# Nanobody changes at the surface of protein ren

The target is protein ren from Enterobacteriaceae.

Target sequence: MSAKTMKGKQAILRYLETHKTFTAKDVATECGMTINCITKNALDLERARKIVLVSKVWRTVTYRLATPEEQDGTGAQLH

Starting nanobody, numbered sequentially: QVQLQESGGGLVAAGGSLRLSCAASGNIRGIIAMGWYRQAPGKERELVASIILGILERYADSVKGRFTISRDNAKNTVYLAMASLKPEDTAVYYCAARSYSGILRDPRSVSAYAYWGQGTQVTVSS

The two are predicted to dock like this:
């Protein structure tokens, strides 16, 4: 995993320390990375069951931290 | 209930190294973060290092470049590798863990952690 890829995932989780949800634009704006970079990292975290979709309105995808059940896949509800 | 058991503390000469371990047991499903705090005599407990979801590592400025936090998922154990130890690192080191709460919370806040170990003494002699 590259240093840039790890930085993007760390930026997302750092943002979630003080916010319940995020969009790629929110995180990119705060950390100075590109929206495309954060989008890629968010997809990786979603695939790993660390975050889940809250909503998708046009091109804007909103995520939140997955619950333990969602991380296990036992009670997960993917949107 | 989660139980945390620290080990690896002791007496070491300045410039030396130690590795602390914290084994988690009990109802550990849902633990999303673990970390290390320390408390020197007469001082408040302060964050040393934390790791969230195996991804987000945080370190106190005073230990950056010298300490490394890591996690062994198979053993449900978190480690603190301490190198280039200084007398100022002398403290009781506590393992802490928290479960999901909808938000990750700032790991520098003691209130972010629901579970605590008993502590292990680290003493660094000059």

The site combines a target helix running through Lys9, Gln10, Leu13, Arg14, Leu16 and Glu17 with loop residue Lys50, strand residue Leu65 and the stretch from Thr67 to Thr74. Computation, not experiment, lies behind every structure and binding effect described here. All changes are in the nanobody.

## Ile52→Thr

Ile52, in CDR2, grazes target Leu13 and Glu17. Ile52→Thr, placed in the starting design, is predicted to shift binding favorably, and becomes the running best. The smaller threonine only brushes Leu13, so the contacts do not explain the gain.

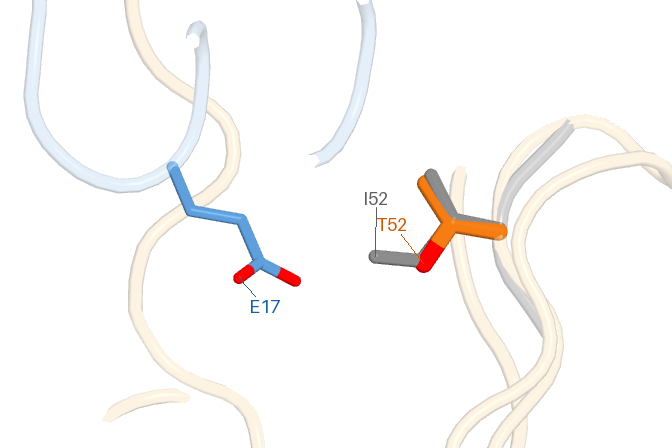
Ile52→Thr near target Glu17, with the old side chain gray, the new one orange and target residues blue. These views use one predicted model apiece and draw its polar contacts as dashes; a bond that most other predictions lack is treated as absent in the text.

## Leu56→Lys + Leu104→Lys + Arg105→Asn

CDR2's Leu56 lies against target Gln10, Leu13, Arg14 and Glu17. In CDR3, Leu104 skims target Leu16 and Glu17, and Arg105 skims Glu17. This mutant is expected to lose much affinity and is dropped. No reliable pose emerges. Lysine beside target Arg14 may be unwelcome, but no change is isolated.

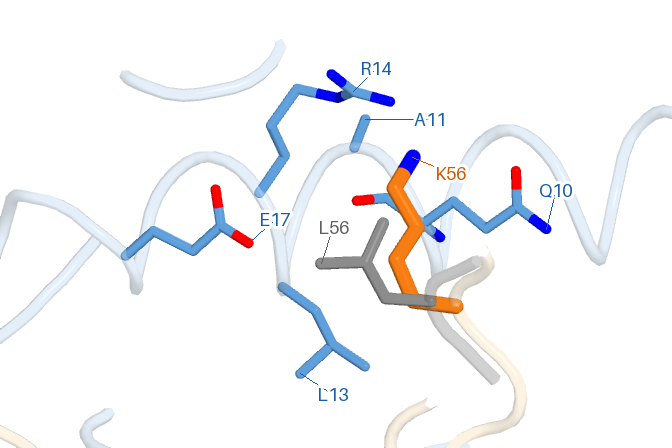
Leu56→Lys laid onto the earlier pose, with target Gln10, Leu13, Arg14 and Glu17.

## Gly30→Ala + Ile55→Val + Tyr100→Leu

CDR1's Gly30 grazes target Pro68. CDR2's Ile55 contacts target Lys9 and Leu13, with a backbone hydrogen bond to Gln10, while CDR3's Tyr100 covers target Leu65, Thr67 and Pro68. The computed verdict is unfavorable, and the running best stands. The nanobody docks differently: Leu100 meets target Met6 and Gln10, Val55 brushes Glu17 and Leu65, and Ala30 brushes Arg14. Shrinking two anchors together may unseat the original pose.

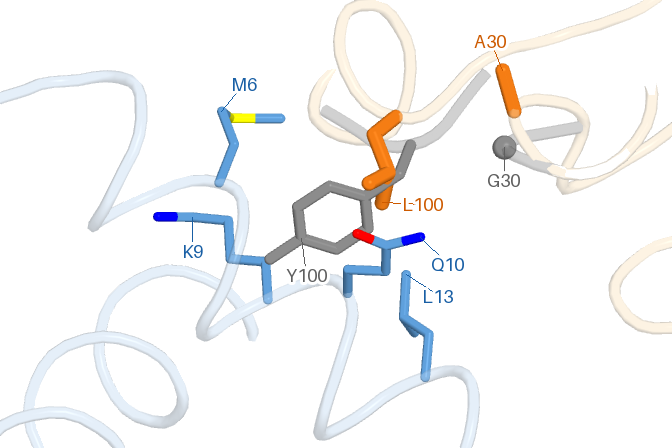
Tyr100→Leu and Gly30→Ala, with the old binder laid onto the new pose beside target Met6, Lys9, Gln10 and Leu13.

## Tyr100→Met

Tyr100 spans target Leu65, Thr67 and Pro68. The mutant is predicted to bind more weakly than the running best, and is set aside. Methionine keeps only Pro68, suggesting that a broad ring covers this patch better than an aliphatic chain.

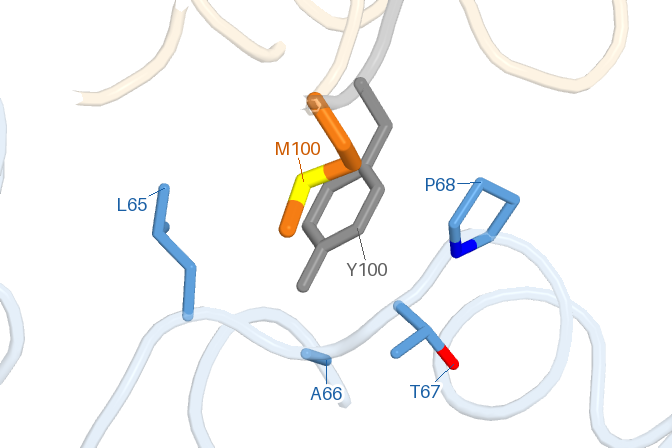
Tyr100→Met beside target Leu65, Ala66, Thr67 and Pro68.

## Thr52→Phe + Leu53→Met + Pro107→Tyr

In CDR2, Thr52 brushes target Leu13, and Leu53 rests on Leu13 and Lys50. CDR3's Pro107 meets target Glu17. Together the changes shift predicted binding favorably, and all carry forward. Phe52 packs against target Leu13, Glu17 and Leu65; Met53 adds Leu65 and a backbone hydrogen bond to Lys50; Tyr107 stays on Glu17. Fuller burial of the target's leucines is a plausible reason, though the credit cannot be divided.

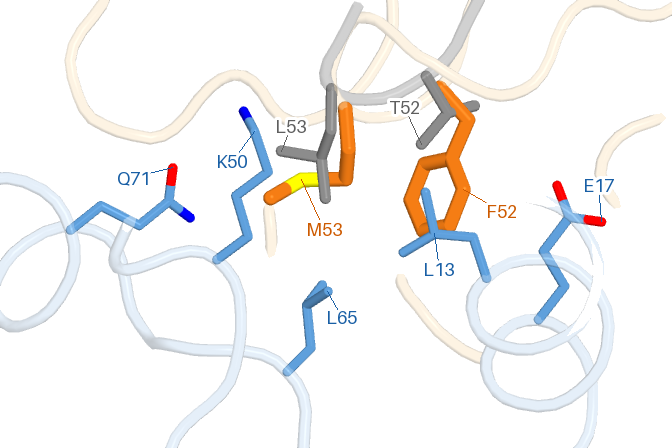
Leu53→Met and Thr52→Phe among target Leu13, Glu17, Lys50, Leu65 and Gln71.

## Leu56→His

Leu56 sits on target Gln10, Leu13 and Arg14. The mutant is predicted to lose much affinity and is discarded. The model finds no dependable pose. A polar ring probably cannot match leucine's fit against Leu13 and the neighboring side-chain stems.

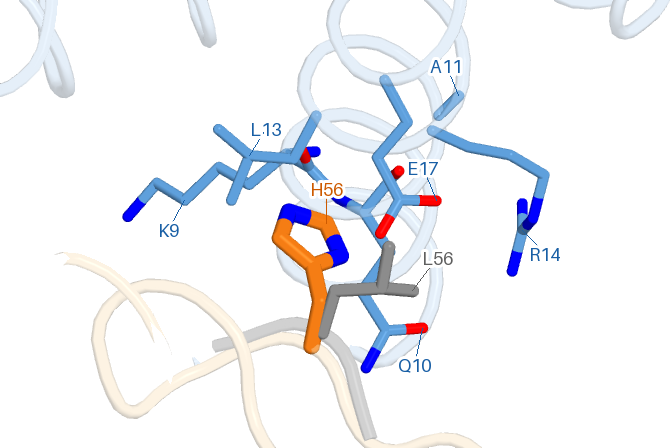
Leu56→His laid onto the earlier pose, with target Lys9, Gln10, Leu13, Arg14 and Glu17.

## Ile103→Tyr

CDR3's Ile103 leans on target Leu65. The modelled verdict is favorable, and Tyr103 joins the running best. It keeps the same partner, Leu65. The ring may offer more surface, but the contacts alone do not account for the improvement.

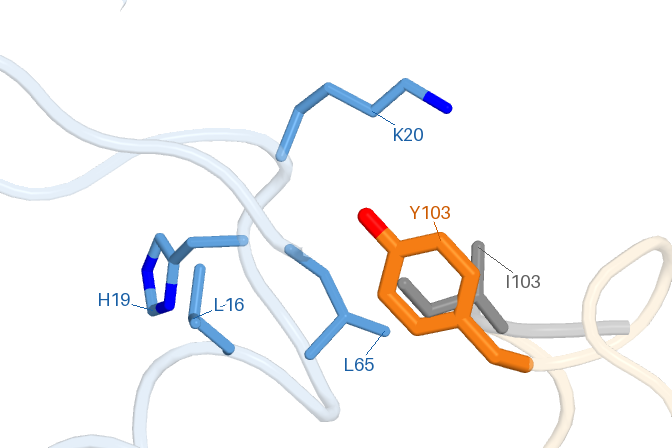
Ile103→Tyr beside target Leu16, His19, Lys20 and Leu65.

## Phe52→Tyr + Arg58→Ile + Tyr103→Phe

Phe52 contacts target Leu13, Glu17 and Leu65, and Tyr103 also meets Leu65. CDR2's Arg58 forms a salt bridge with target Glu17, close to the like-charged Arg14. Binding is expected to be far weaker, so the running best stays. No convincing pose is found. Losing the salt bridge or burying a hydroxyl at 52 could be responsible, as could losing the hydroxyl at 103.

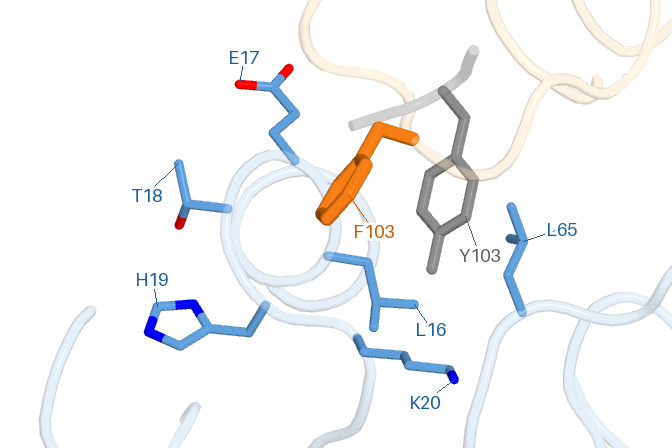
Tyr103→Phe near target Leu16, Glu17, His19, Lys20 and Leu65.

## Phe52→Trp + Tyr100→Ile + Tyr107→Phe

Phe52 lies against target Leu13, Glu17 and Leu65, Tyr100 covers Leu65, Thr67 and Pro68, and Tyr107 now just grazes Glu17. These changes shift predicted binding very unfavorably and are not kept. The pose is too uncertain to read. Removing the ring at 100 was costly before, and tryptophan may crowd position 52.

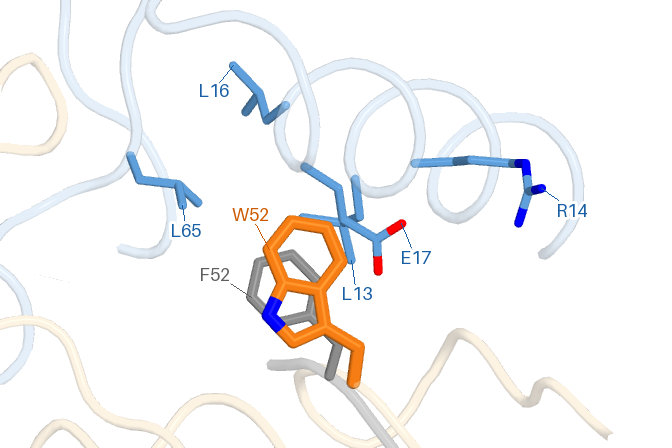
Phe52→Trp among target Leu13, Arg14, Leu16, Glu17 and Leu65.

## Glu57→Thr

CDR2's Glu57 makes only glancing contact with target Gln10. The mutant is expected to lose affinity and is dropped. Threonine still grazes Gln10, but nanobody Arg29 leaves target Pro68 and nanobody Leu104 leaves target Thr18. The effect appears indirect, with no local explanation.

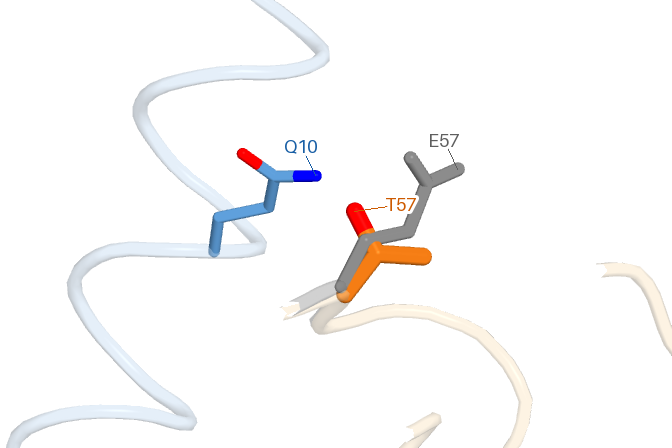
Glu57→Thr beside target Gln10.

## Gly30→Arg + Arg58→Gln + Leu104→Met

Gly30 skims target Pro68, Arg58 pairs with target Glu17, and Leu104 rests on target Thr18. The computed verdict is strongly unfavorable, and nothing carries forward. Arg30 packs against Pro68 and bridges to target Glu69, Gln58 hydrogen-bonds to Glu17, and Met104 meets target Leu16 and Leu65. Nanobody Met53 gains target Gln71 but loses Leu13, while nanobody Phe52 loses Glu17 and Arg29 loses Pro68. The additions seemingly cannot repay a loosened hold on the helix.

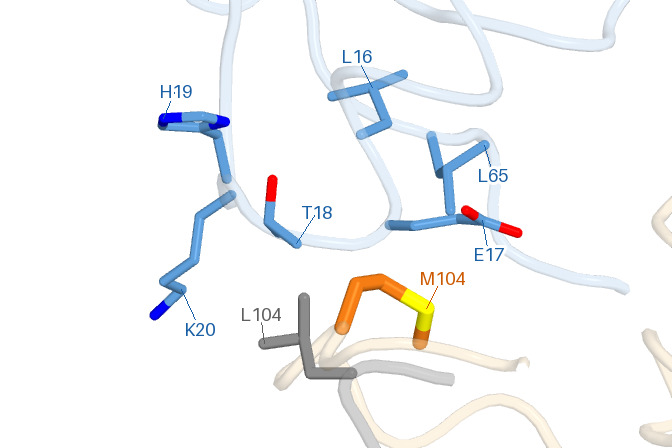
Leu104→Met near target Leu16, Glu17, Thr18 and Leu65.

## Ile55→Glu

Ile55 contacts target Lys9, Gln10, Leu13 and Lys50, with its backbone hydrogen bond to Gln10. The mutant is predicted to bind far more weakly, and is discarded. Glutamate keeps Leu13 and forms a salt bridge with Lys50, but loses Lys9 and Gln10. Nanobody Met53 gains target Gln71, and nanobody Tyr103 gains target Leu16. Despite the nearby lysines, this spot seems to value nonpolar fit over charge pairing.

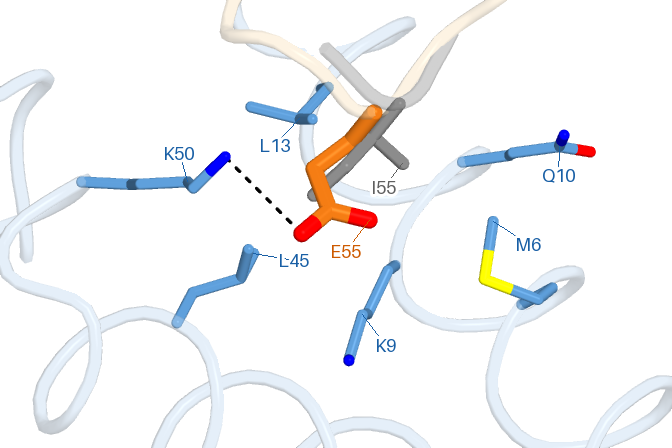
Ile55→Glu among target Lys9, Gln10, Leu13, Leu45 and Lys50.

## Glu57→Leu

Glu57 lightly touches target Gln10. Glu57→Leu shifts predicted binding very unfavorably and is not kept. Leucine finds no lasting partner, nanobody Ile55 loses target Lys9 and its hydrogen bond to Gln10, and nanobody Tyr103 leaves target Leu65. Given the threonine result, glutamate may help position CDR2, perhaps through attraction to the target's nearby positive charges.

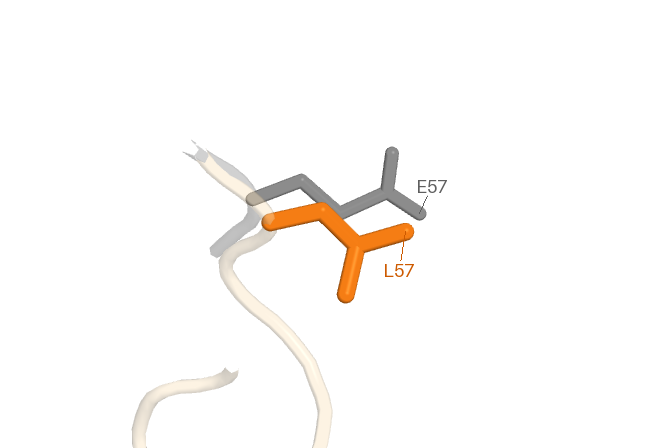
Glu57→Leu, with no target residue close enough to be drawn.

## Leu56→Arg

Leu56 lies across target Gln10, Leu13, Arg14 and Glu17. The mutant is predicted to lose much affinity, so leucine stays. Arginine keeps Leu13 and Arg14 and bridges to Glu17, but loses Gln10 and puts positive charge beside Arg14. Peripheral contacts rearrange, and nanobody Ile55 loses target Lys9. Together with lysine and histidine, this suggests the position needs a nonpolar side chain.

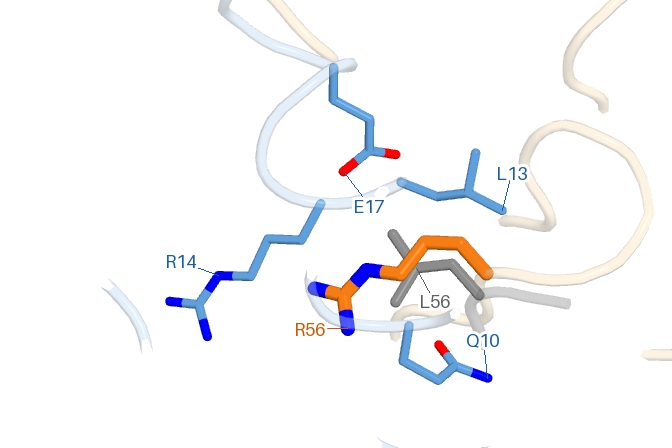
Leu56→Arg against target Gln10, Leu13, Arg14 and Glu17.

## Ile32→Met

CDR1's Ile32 grazes target Gln71. The modelled verdict is strongly unfavorable, and the running best stands. Methionine packs against Gln71 and nanobody Tyr103 reaches target Lys20. However, nanobody Arg29 leaves target Pro68, and target Lys50 loses both its hydrogen bond with nanobody Met53 and its packing with Ile55. The longer side chain may nudge CDR2 out of place.

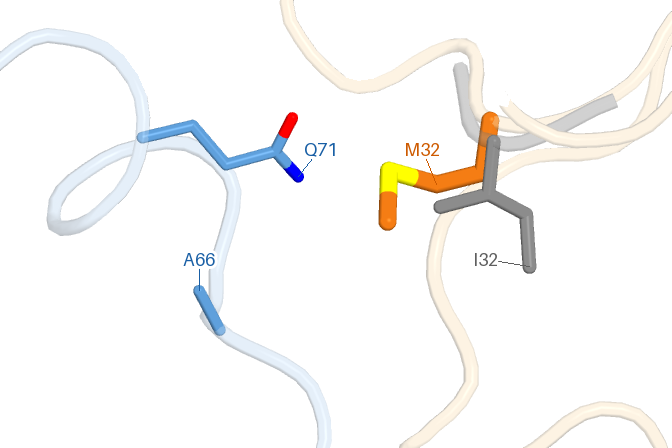
Ile32→Met beside target Ala66 and Gln71.

## Met53→Asp + Ile55→Leu + Leu104→His

Met53 contacts target Leu13, Lys50 and Leu65, and Ile55 contacts Lys9, Gln10, Leu13 and Lys50; each also makes a backbone hydrogen bond. Leu104 rests on target Thr18. Binding is expected to be far weaker, and the mutant is dropped. Asp53 keeps Leu13 and bridges to Lys50, Leu55 retains only Leu13, and His104 skims Glu17 and Thr18. Both backbone bonds disappear. Thinner CDR2 packing probably outweighs scattered gains elsewhere, though no single change can be blamed.

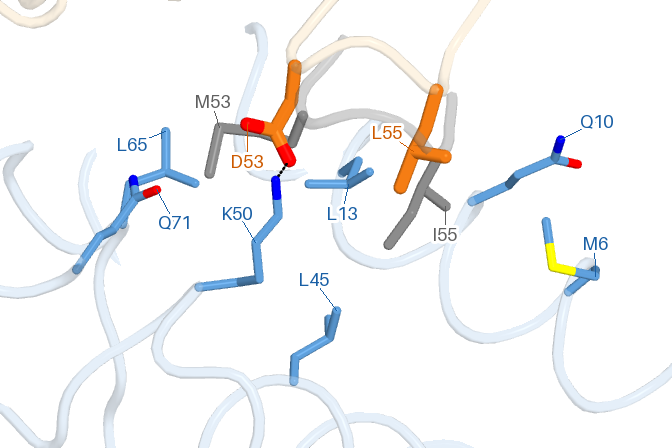
Ile55→Leu and Met53→Asp among target Gln10, Leu13, Lys50 and Leu65.

## Ile28→Thr + Gly102→Asn + Leu104→Tyr

CDR1's Ile28 and CDR3's Gly102 have no persistent target partner, while Leu104 meets target Thr18. The changes shift predicted binding favorably and are all kept. None of the new side chains steadily touches the target. Instead, nanobody Arg29 hydrogen-bonds to target Thr74, and nanobody Tyr103 packs against target Leu16 and hydrogen-bonds to its backbone. The loops may be better positioned, although these contacts also appeared in mutants predicted to be weaker and cannot be the whole explanation.

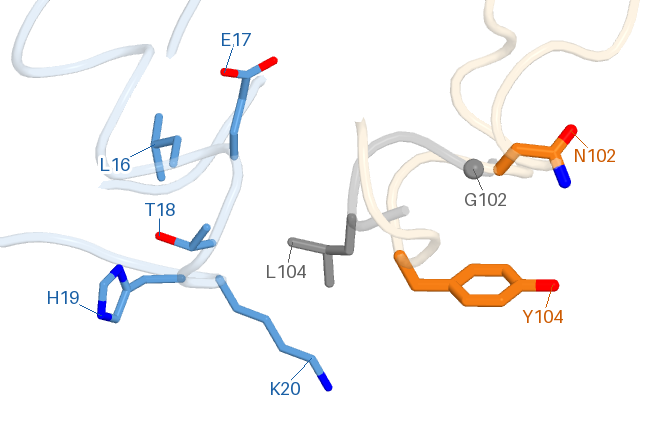
Leu104→Tyr and Gly102→Asn near target Leu16, Glu17, Thr18, His19 and Lys20.

## The resulting design

The best design overall carries Ile28→Thr + Ile52→Phe + Leu53→Met + Gly102→Asn + Ile103→Tyr + Leu104→Tyr + Pro107→Tyr. Its interface is modelled with confidence, and its predicted binding is far better than the starting nanobody's.

Final sequence: QVQLQESGGGLVAAGGSLRLSCAASGNTRGIIAMGWYRQAPGKERELVASIFMGILERYADSVKGRFTISRDNAKNTVYLAMASLKPEDTAVYYCAARSYSNYYRDYRSVSAYAYWGQGTQVTVSS

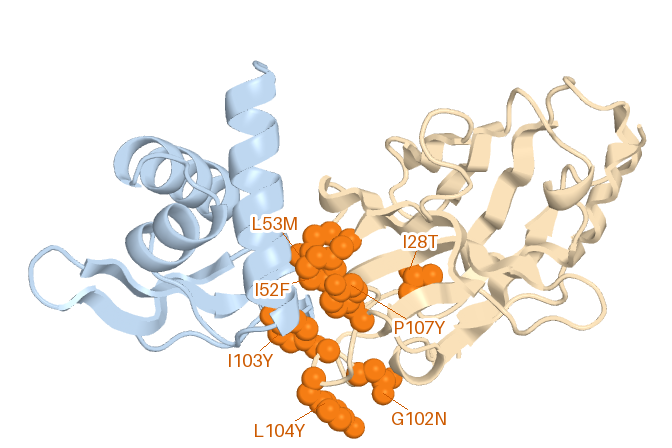
The final complex, with the target pale blue, the binder pale orange and side chains that differ from the start as orange spheres.

## What this target wants

The predictions favor nonpolar CDR2 side chains around target Leu13. Nanobody Ile55 and Leu56 are best left as they are, and Phe52 and Met53, adopted together, extend the packing to target Leu65. In CDR3 they favor aromatic rings: Tyr100 over target Leu65, Thr67 and Pro68, and Tyr103 against target Leu16 and Leu65.

Around this core, the favored design pairs nanobody Arg58 and Arg98 with target Glu17, and nanobody Arg29 with target Asp72, though none of these arginines is tested alone. Nanobody Glu57 and Ile32 are worth keeping despite their slight contact.

The predictions disfavor charged or polar replacements at nanobody positions 55 and 56, even those that form a salt bridge, and aliphatic replacements for Tyr100. An added contact appears to be a poor trade whenever it loosens CDR2's hold on the target helix or on target Lys50.